# Design review: a nanobody against an acylphosphatase

Target, an acylphosphatase from an Acidobacteriota bacterium: MVARRFLITGQVQEVGYRFFVLRAAARHQVLGTVTNHPDGSVEVIAEGDRQAMADFKNDLATGPMMAEVTDIDETDIPVTGLFRDFRVDH

Starting nanobody (VHH): QVQLVESGGGLVQTGDSLRLSCAASGRTSNIVVMGWFRQAPGKERELVAAIYVRTGETYYADFAKGRFTISRDNAKNMLYLRMSSLKPEDTAVYYCAAKVLLDSGGVLGTKNYWGQGTQVTVSS

Predicted starting complex, target first:
């Protein structure tokens, strides 16, 4: 079990990115949240298996067809065990 | 580094079917998503459908569900859009697009490549 914070920049809002992330999290059995930030970036907090987290990051970089990801800032964070699912946070 | 060439557009009547094709060439090994967009005069470009190369998972815009089918031939690097029950509202230039995964200097991201488009005109 590992935990990561991803900050995704690029053309990533109003392009279906958060719903794409929900589907990717379900595929990889990752728990956490995805949030739009006012500056146009998207933040993902994720907890899951180490191998699944690497595959999940590749999906974040891919994004839906409408998106264009220019950078992902990844930070190791402590595992909390507090997430029960993966949600869009408003 | 990736070239996309659309074909198959034309003038058709309401209710007709049409199949668009897109040939991909160049460095195609890092293509992760392919899709079709359209742009009608005075409107913004909009996604029609997409297909994810690794999983084969498809996505359709609401207006395309039930009428359009996206598919891909991996061996030929071809992308297709079968359009049925066409309406005048489907009149647009249709663009093929490919999303390429980049891992340069440790920065993971993507870039979209575009074809020049093929015109579809649906008359009443």
């Amino acid at each position: 079990m590992v935990a990561r914070r991803f900050l995704i920049t690029g053309q990533v809002q109003e392009v279906g990115y958060r719903f794409f992330v929900l589907r990717a999290a379900a595929r990889h059995q990752v728990l956490g949240t995805v949030t739009n930030h006012p500056d146009g970036s998207v933040e993902v907090i994720a907890e899951g298996d180490r191998q699944a987290m690497a595959d999940f990051k590749n999906d974040l970089a891919t994004g839906p067809m409408m998106a264009e990801v220019t950078d992902i800032d990844e930070t190791d964070i402590p595992v909390t065990g507090l997430f029960r699912d993966f949600r869009v946070d408003h | 580094q990736v070239q996309l060439v659309e074909s198959g557009g034309g003038l058709v009547q309401t209710g007709d079917s049409l199949r668009l094709s897109c040939a991909a060439s160049g460095r195609t090994s890092n293509i992760v998503v392919m899709g079709w967009f359209r742009q009608a005069p005075g409107k913004e470009r909009e996604l029609v459908a997409a297909i994810y190369v690794r999983t084969g998972e498809t996505y359709y815009a609401d207006f395309a569900k039930g009428r359009f089918t996206i598919s891909r031939d991996n061996a030929k690097n071809m992308l297709y859009l079968r359009m049925s029950s066409l309406k005048p509202e489907d009149t647009a230039v249709y663009y093929c697009a490919a999303k390429v995964l980049l891992d340069s200097g440790g920065v993971l991201g993507t870039k979209n490549y575009w074809g020049q488009g093929t015109q579809v005109t649906v008359s009443s």

The target site ran from a helix (K57 to T62) through a loop (G63 to A67) into a strand (E68 to I72), with F20, R23 and R27 on another helix. Numbering is sequential along each chain, rather than by an antibody scheme. All structures and binding outcomes here are computed predictions, not measurements.

## 1. K99->N

Binder K99, in CDR3, lay against target T62 and M65 and hydrogen-bonded to the backbone of P64, M65 and A67. With K99->N included, the binder was predicted to fall far behind the current lead, the starting design. No reliable complex emerged; asparagine was probably too short to replace lysine's bonds.

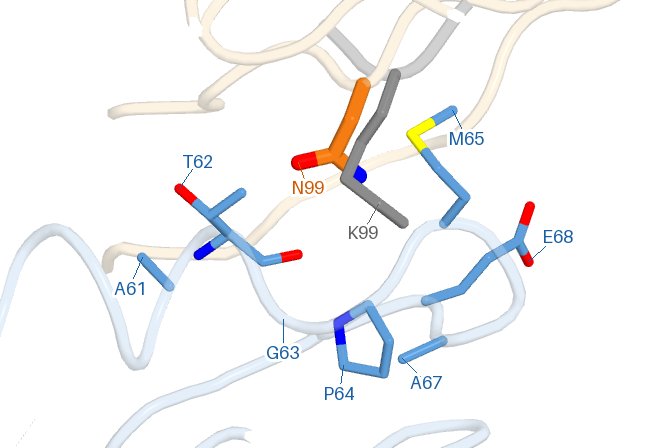
K99->N beside target T62, P64, M65 and A67, with the old side chain gray, the new one orange and target residues blue. Each close-up shows one of several predicted models, with close polar atoms joined by dashes; only those that persist from model to model count as bonds in the text.

## 2. Y52->T

Binder Y52, in CDR2, rested on target F20 and T62. When Y52->T was introduced, predicted binding weakened sharply. The model found no convincing placement, perhaps because threonine could not span both helices as the ring had.

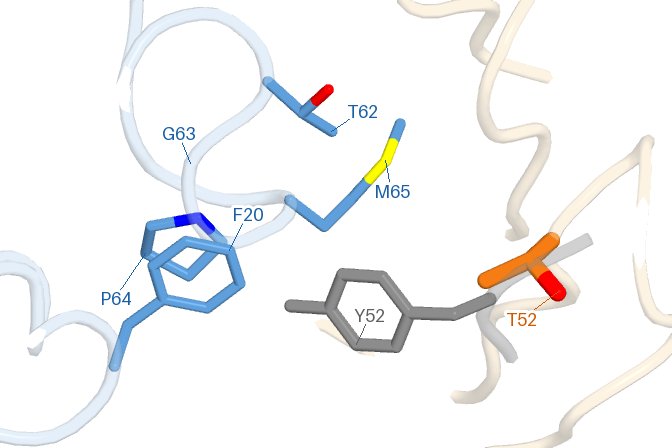
Y52->T near target F20 and T62.

## 3. K111->R

Binder K111, in CDR3, only grazed target E68. The takeaway for K111->R was that predicted binding held steady. Arginine also just grazed E68, suggesting a peripheral position. Elsewhere, binder Y52 gained a hydrogen bond to the target's G63 backbone, while binder E57 lost its salt bridge to R23. The mutation was not kept.

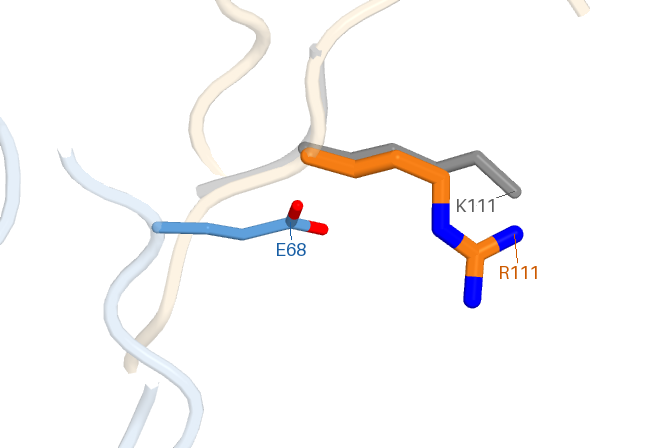
K111->R beside target E68.

## 4. V32->W

Binder V32, in CDR1, sat against target T62. Swapped into the current lead, V32->W severely impaired modelled binding. No dependable pose remained, and the bulky indole plausibly did not fit.

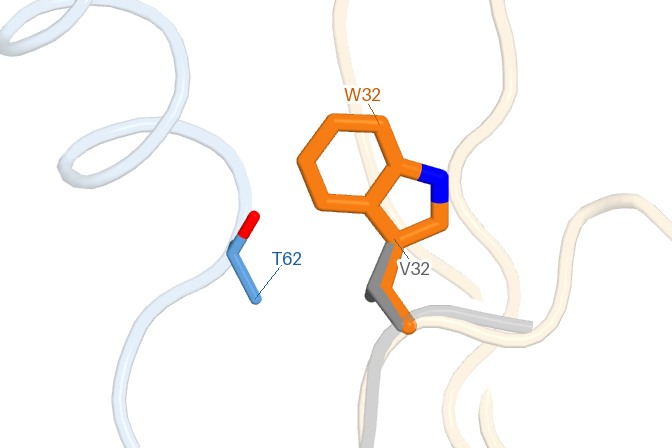
V32->W beside target T62.

## 5. V32->I

This trial gave the same T62 contact a smaller change. With V32->I, the binder was predicted to underperform the current lead badly. Its placement was again uncertain. Isoleucine adds just one carbon, so space here appeared very tight.

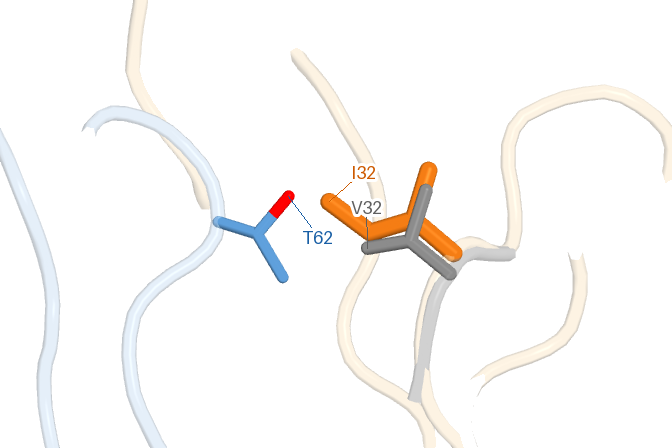
V32->I beside target T62.

## 6. M34->L

Binder M34, in CDR1, brushed target M65. Introducing M34->L left predicted binding about the same. Leucine made no consistent target contact, although binder Y52 gained a hydrogen bond to the M65 backbone. Position 34 probably served mainly the nanobody's core, and methionine stayed.

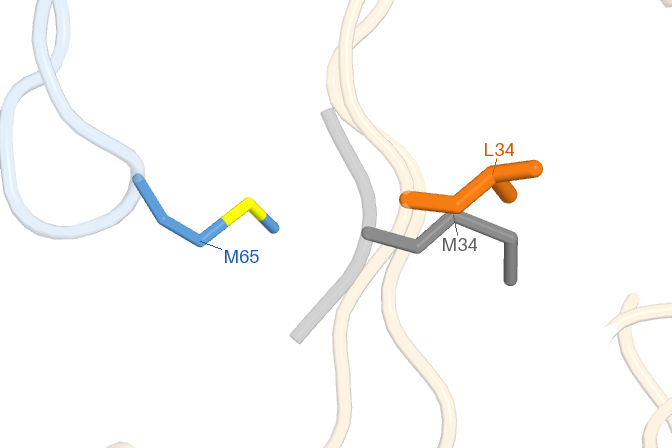
M34->L near target M65.

## 7. K99->S

K99->S replaced the binder lysine that bonded to the target loop backbone. Predicted binding deteriorated greatly. As with asparagine, no credible complex formed, suggesting that a short polar group could not replace lysine's long chain and charged tip.

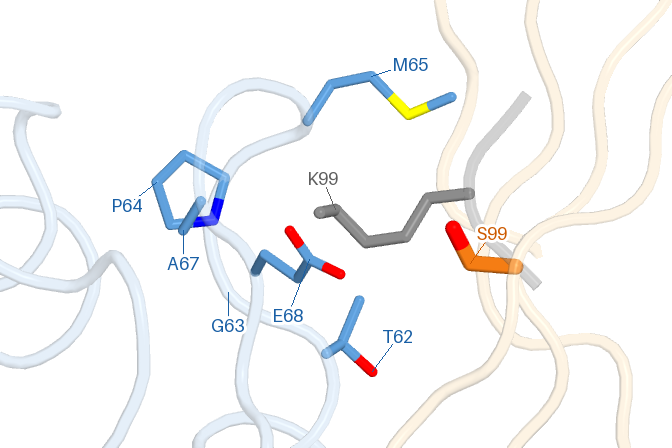
K99->S near target T62, P64, M65 and A67.

## 8. V33->F

Binder V33, in CDR1, contacted target M65, as did binder F37, L47 and A50. In the current lead, V33->F was computed to impair binding heavily. The pose became unreliable, possibly because the ring filled space that M65 needed.

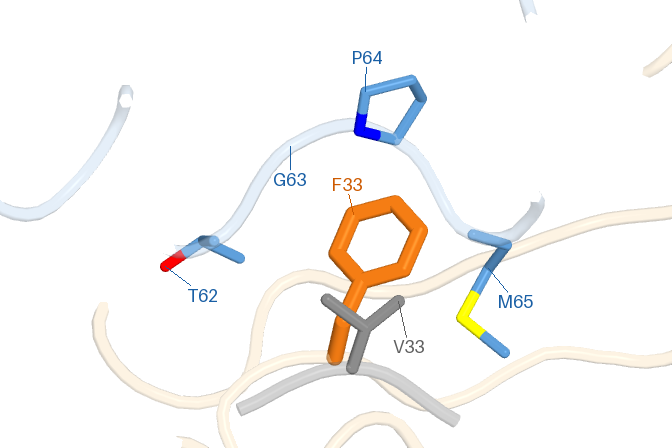
V33->F beside target P64 and M65.

## 9. G35->W + Y52->W + L108->I

In the binder, G35 (CDR1) skimmed target M65, Y52 met F20 and T62, and L108 (CDR3) lay on A61. Carrying all three mutations, the binder was predicted to trail the current lead by far. No trustworthy pose emerged. Tryptophan crowding was plausible, but no single mutation could be blamed.

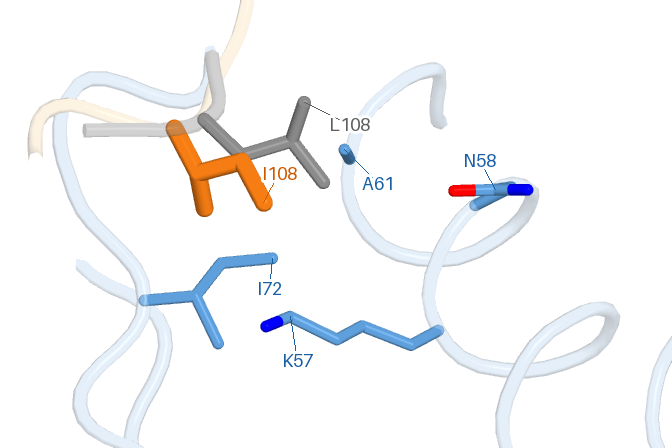
L108->I near target K57, N58, A61 and I72.

## 10. T110->N

Binder T110, in CDR3, touched target T62 and hydrogen-bonded to the V69 backbone through both side chain and main chain. With T110->N introduced, predicted binding improved, and this became the current lead.

Asparagine kept the main-chain pairing with V69 and bonded to the backbone of A61 and T62. Its amide likely suited the carbonyls exposed at the helix end. Binder L101 also gained contact with A61, while binder K99 lost its bond to P64.

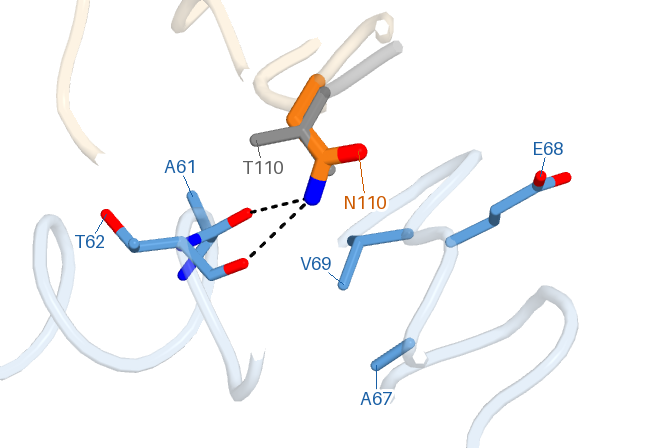
T110->N among target A61, T62 and V69.

## 11. N110->D

N110->D changed the binder amide that bonded to target A61 and T62 into a carboxylate. The result was a steep drop in predicted binding. No reliable complex was obtained. Aspartate has nearly the same shape but cannot donate hydrogen bonds to carbonyls, which likely mattered.

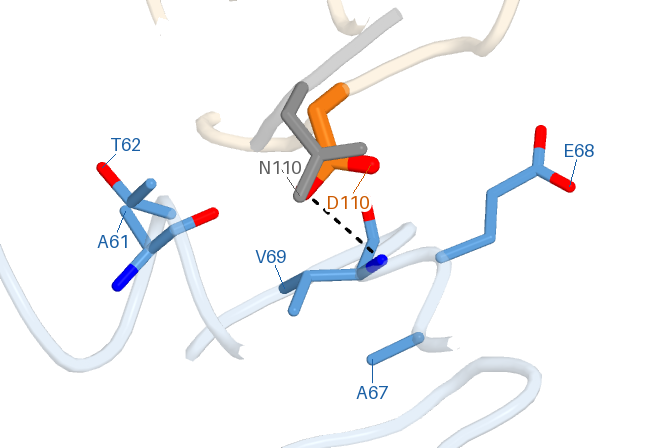
N110->D among target A61, T62 and V69.

## 12. G109->Y

Binder G109, in CDR3, made only glancing contact with target A61 and V69. Swapped in, G109->Y greatly boosted predicted binding and gave a new current lead. Tyrosine settled against target T70, probably covering strand surface that glycine had left bare.

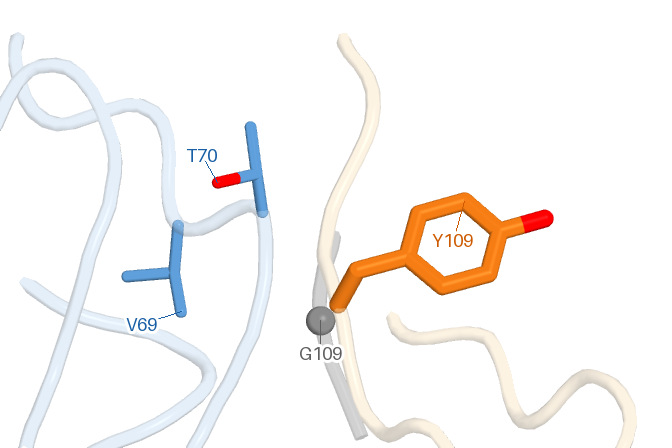
G109->Y beside target V69 and T70.

## 13. N110->D

With Y109 present, binder N110 touched target V69 and bonded to the backbone of A61, T62 and V69. With N110->D in this background, the binder was predicted to lag far behind the current lead.

This time a pose was resolved. Aspartate contacted target E68 and V69 and still bonded to V69, but the bonds to A61 and T62 vanished, as did binder K99's bond to M65. This supported the need for a donor; repulsion from E68 may have contributed.

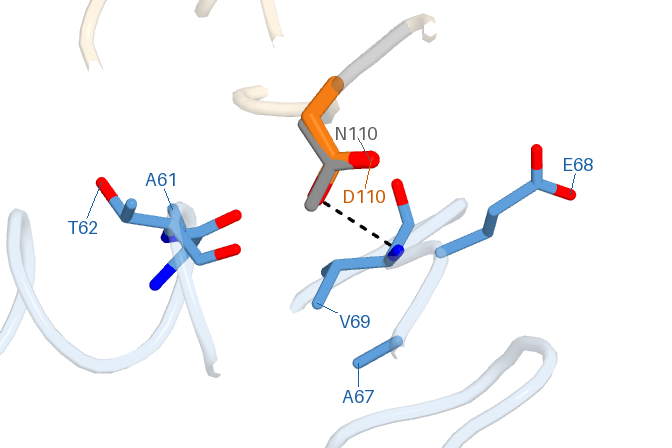
N110->D near target A61, T62, E68 and V69.

## 14. T55->Q + V107->H + N110->M

Binder T55 (CDR2) touched target R27, V107 (CDR3) touched D71, and N110 bonded to the helix end and strand. When all three mutations were introduced, predicted binding weakened drastically. The placement was uncertain. Methionine lacks asparagine's donor group, a plausible cause, but the effects were not separated.

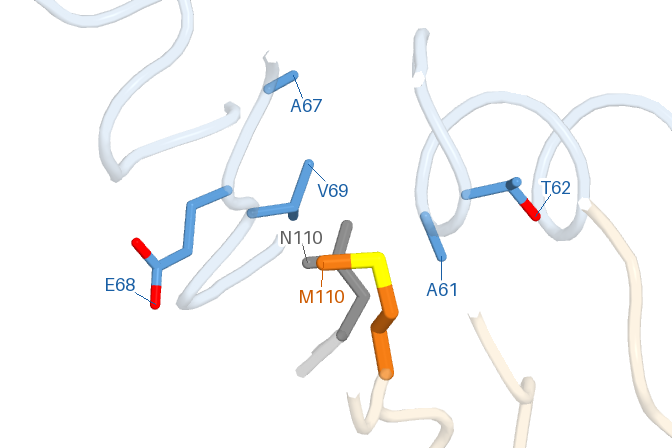
N110->M near target A61, T62 and V69.

## 15. S104->T + V107->T + N112->L

In the binder's CDR3, S104 had no lasting target contact, V107 lay against D71, and N112 by now only brushed M65. For this combination, predicted binding improved, making it the current lead.

T104 stayed clear of the target, T107 kept the D71 contact, and L112 nestled against M65. Binder Y52 regained contact with T62, and binder K99 gained bonds to the T62 and P64 backbone. Leucine beside methionine was a plausible hydrophobic gain, though it was not tested alone.

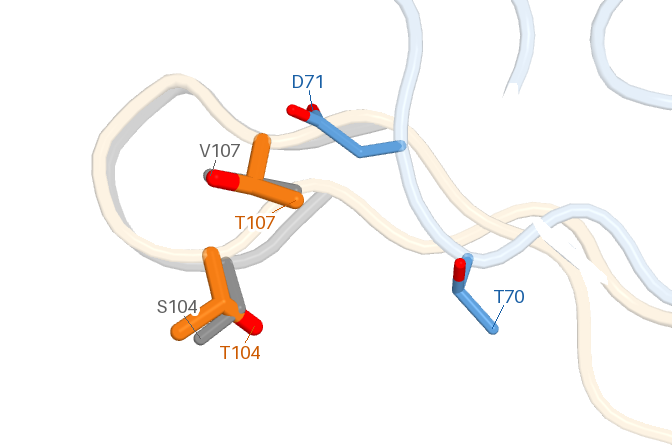
V107->T + S104->T, shown with target T70 and D71.

## 16. T107->V

Binder T107 lay against target D71. Swapped into the current lead, T107->V left predicted binding essentially unaltered. Valine made the same contact, so the hydroxyl seemed dispensable and the previous gain probably came from T104, L112 or both. T107 was retained.

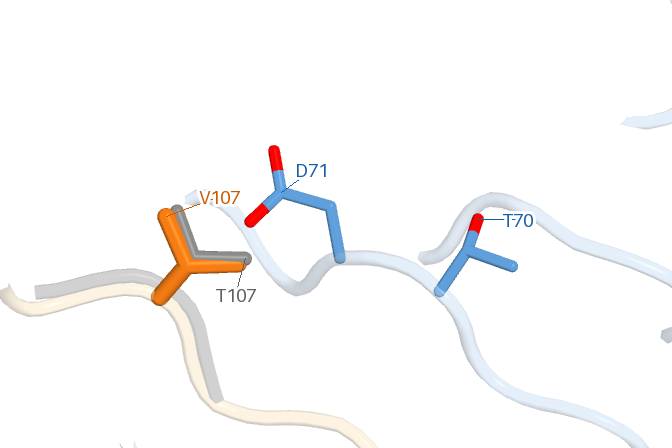
T107->V beside target T70 and D71.

## The final design

The best design came from trial 15. It carried S104->T + V107->T + G109->Y + T110->N + N112->L, had a confidently modelled interface, and was predicted to bind far better than the start.

Final sequence: QVQLVESGGGLVQTGDSLRLSCAASGRTSNIVVMGWFRQAPGKERELVAAIYVRTGETYYADFAKGRFTISRDNAKNMLYLRMSSLKPEDTAVYYCAAKVLLDTGGTLYNKLYWGQGTQVTVSS

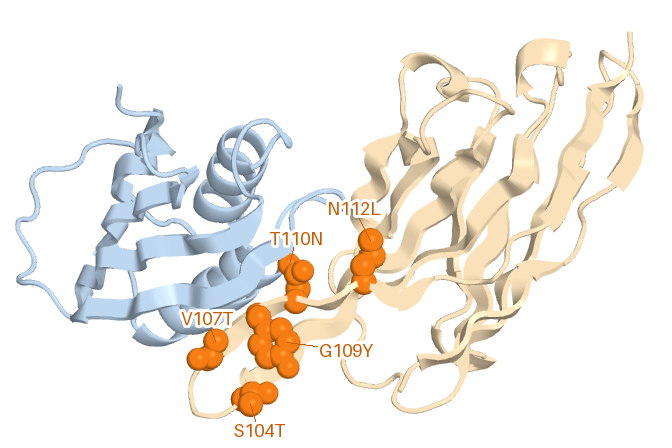
The whole final complex, with the target pale blue, the binder pale orange and side chains differing from the start as orange spheres.

## What this target wants

The predictions favored a hydrophobic cradle for target M65, formed by binder V33, F37, L47, A50 and L112, together with hydrogen-bond donors for the target backbone. Lysine at binder 99 served the loop, and asparagine at 110 served the helix end while pairing with V69. Tyrosine was favored at 109, over target T70, and at 52, against F20 and T62. Binder E57's salt bridges to R23 and R27 and L108's contacts with K57 and A61 were present but not tested alone.

Valine or threonine served equally at binder 107, and conservative changes at 34 and 111 made little difference. The predictions disfavored anything larger than the valines at 32 and 33, short replacements at 52 or 99, and a carboxylate at 110.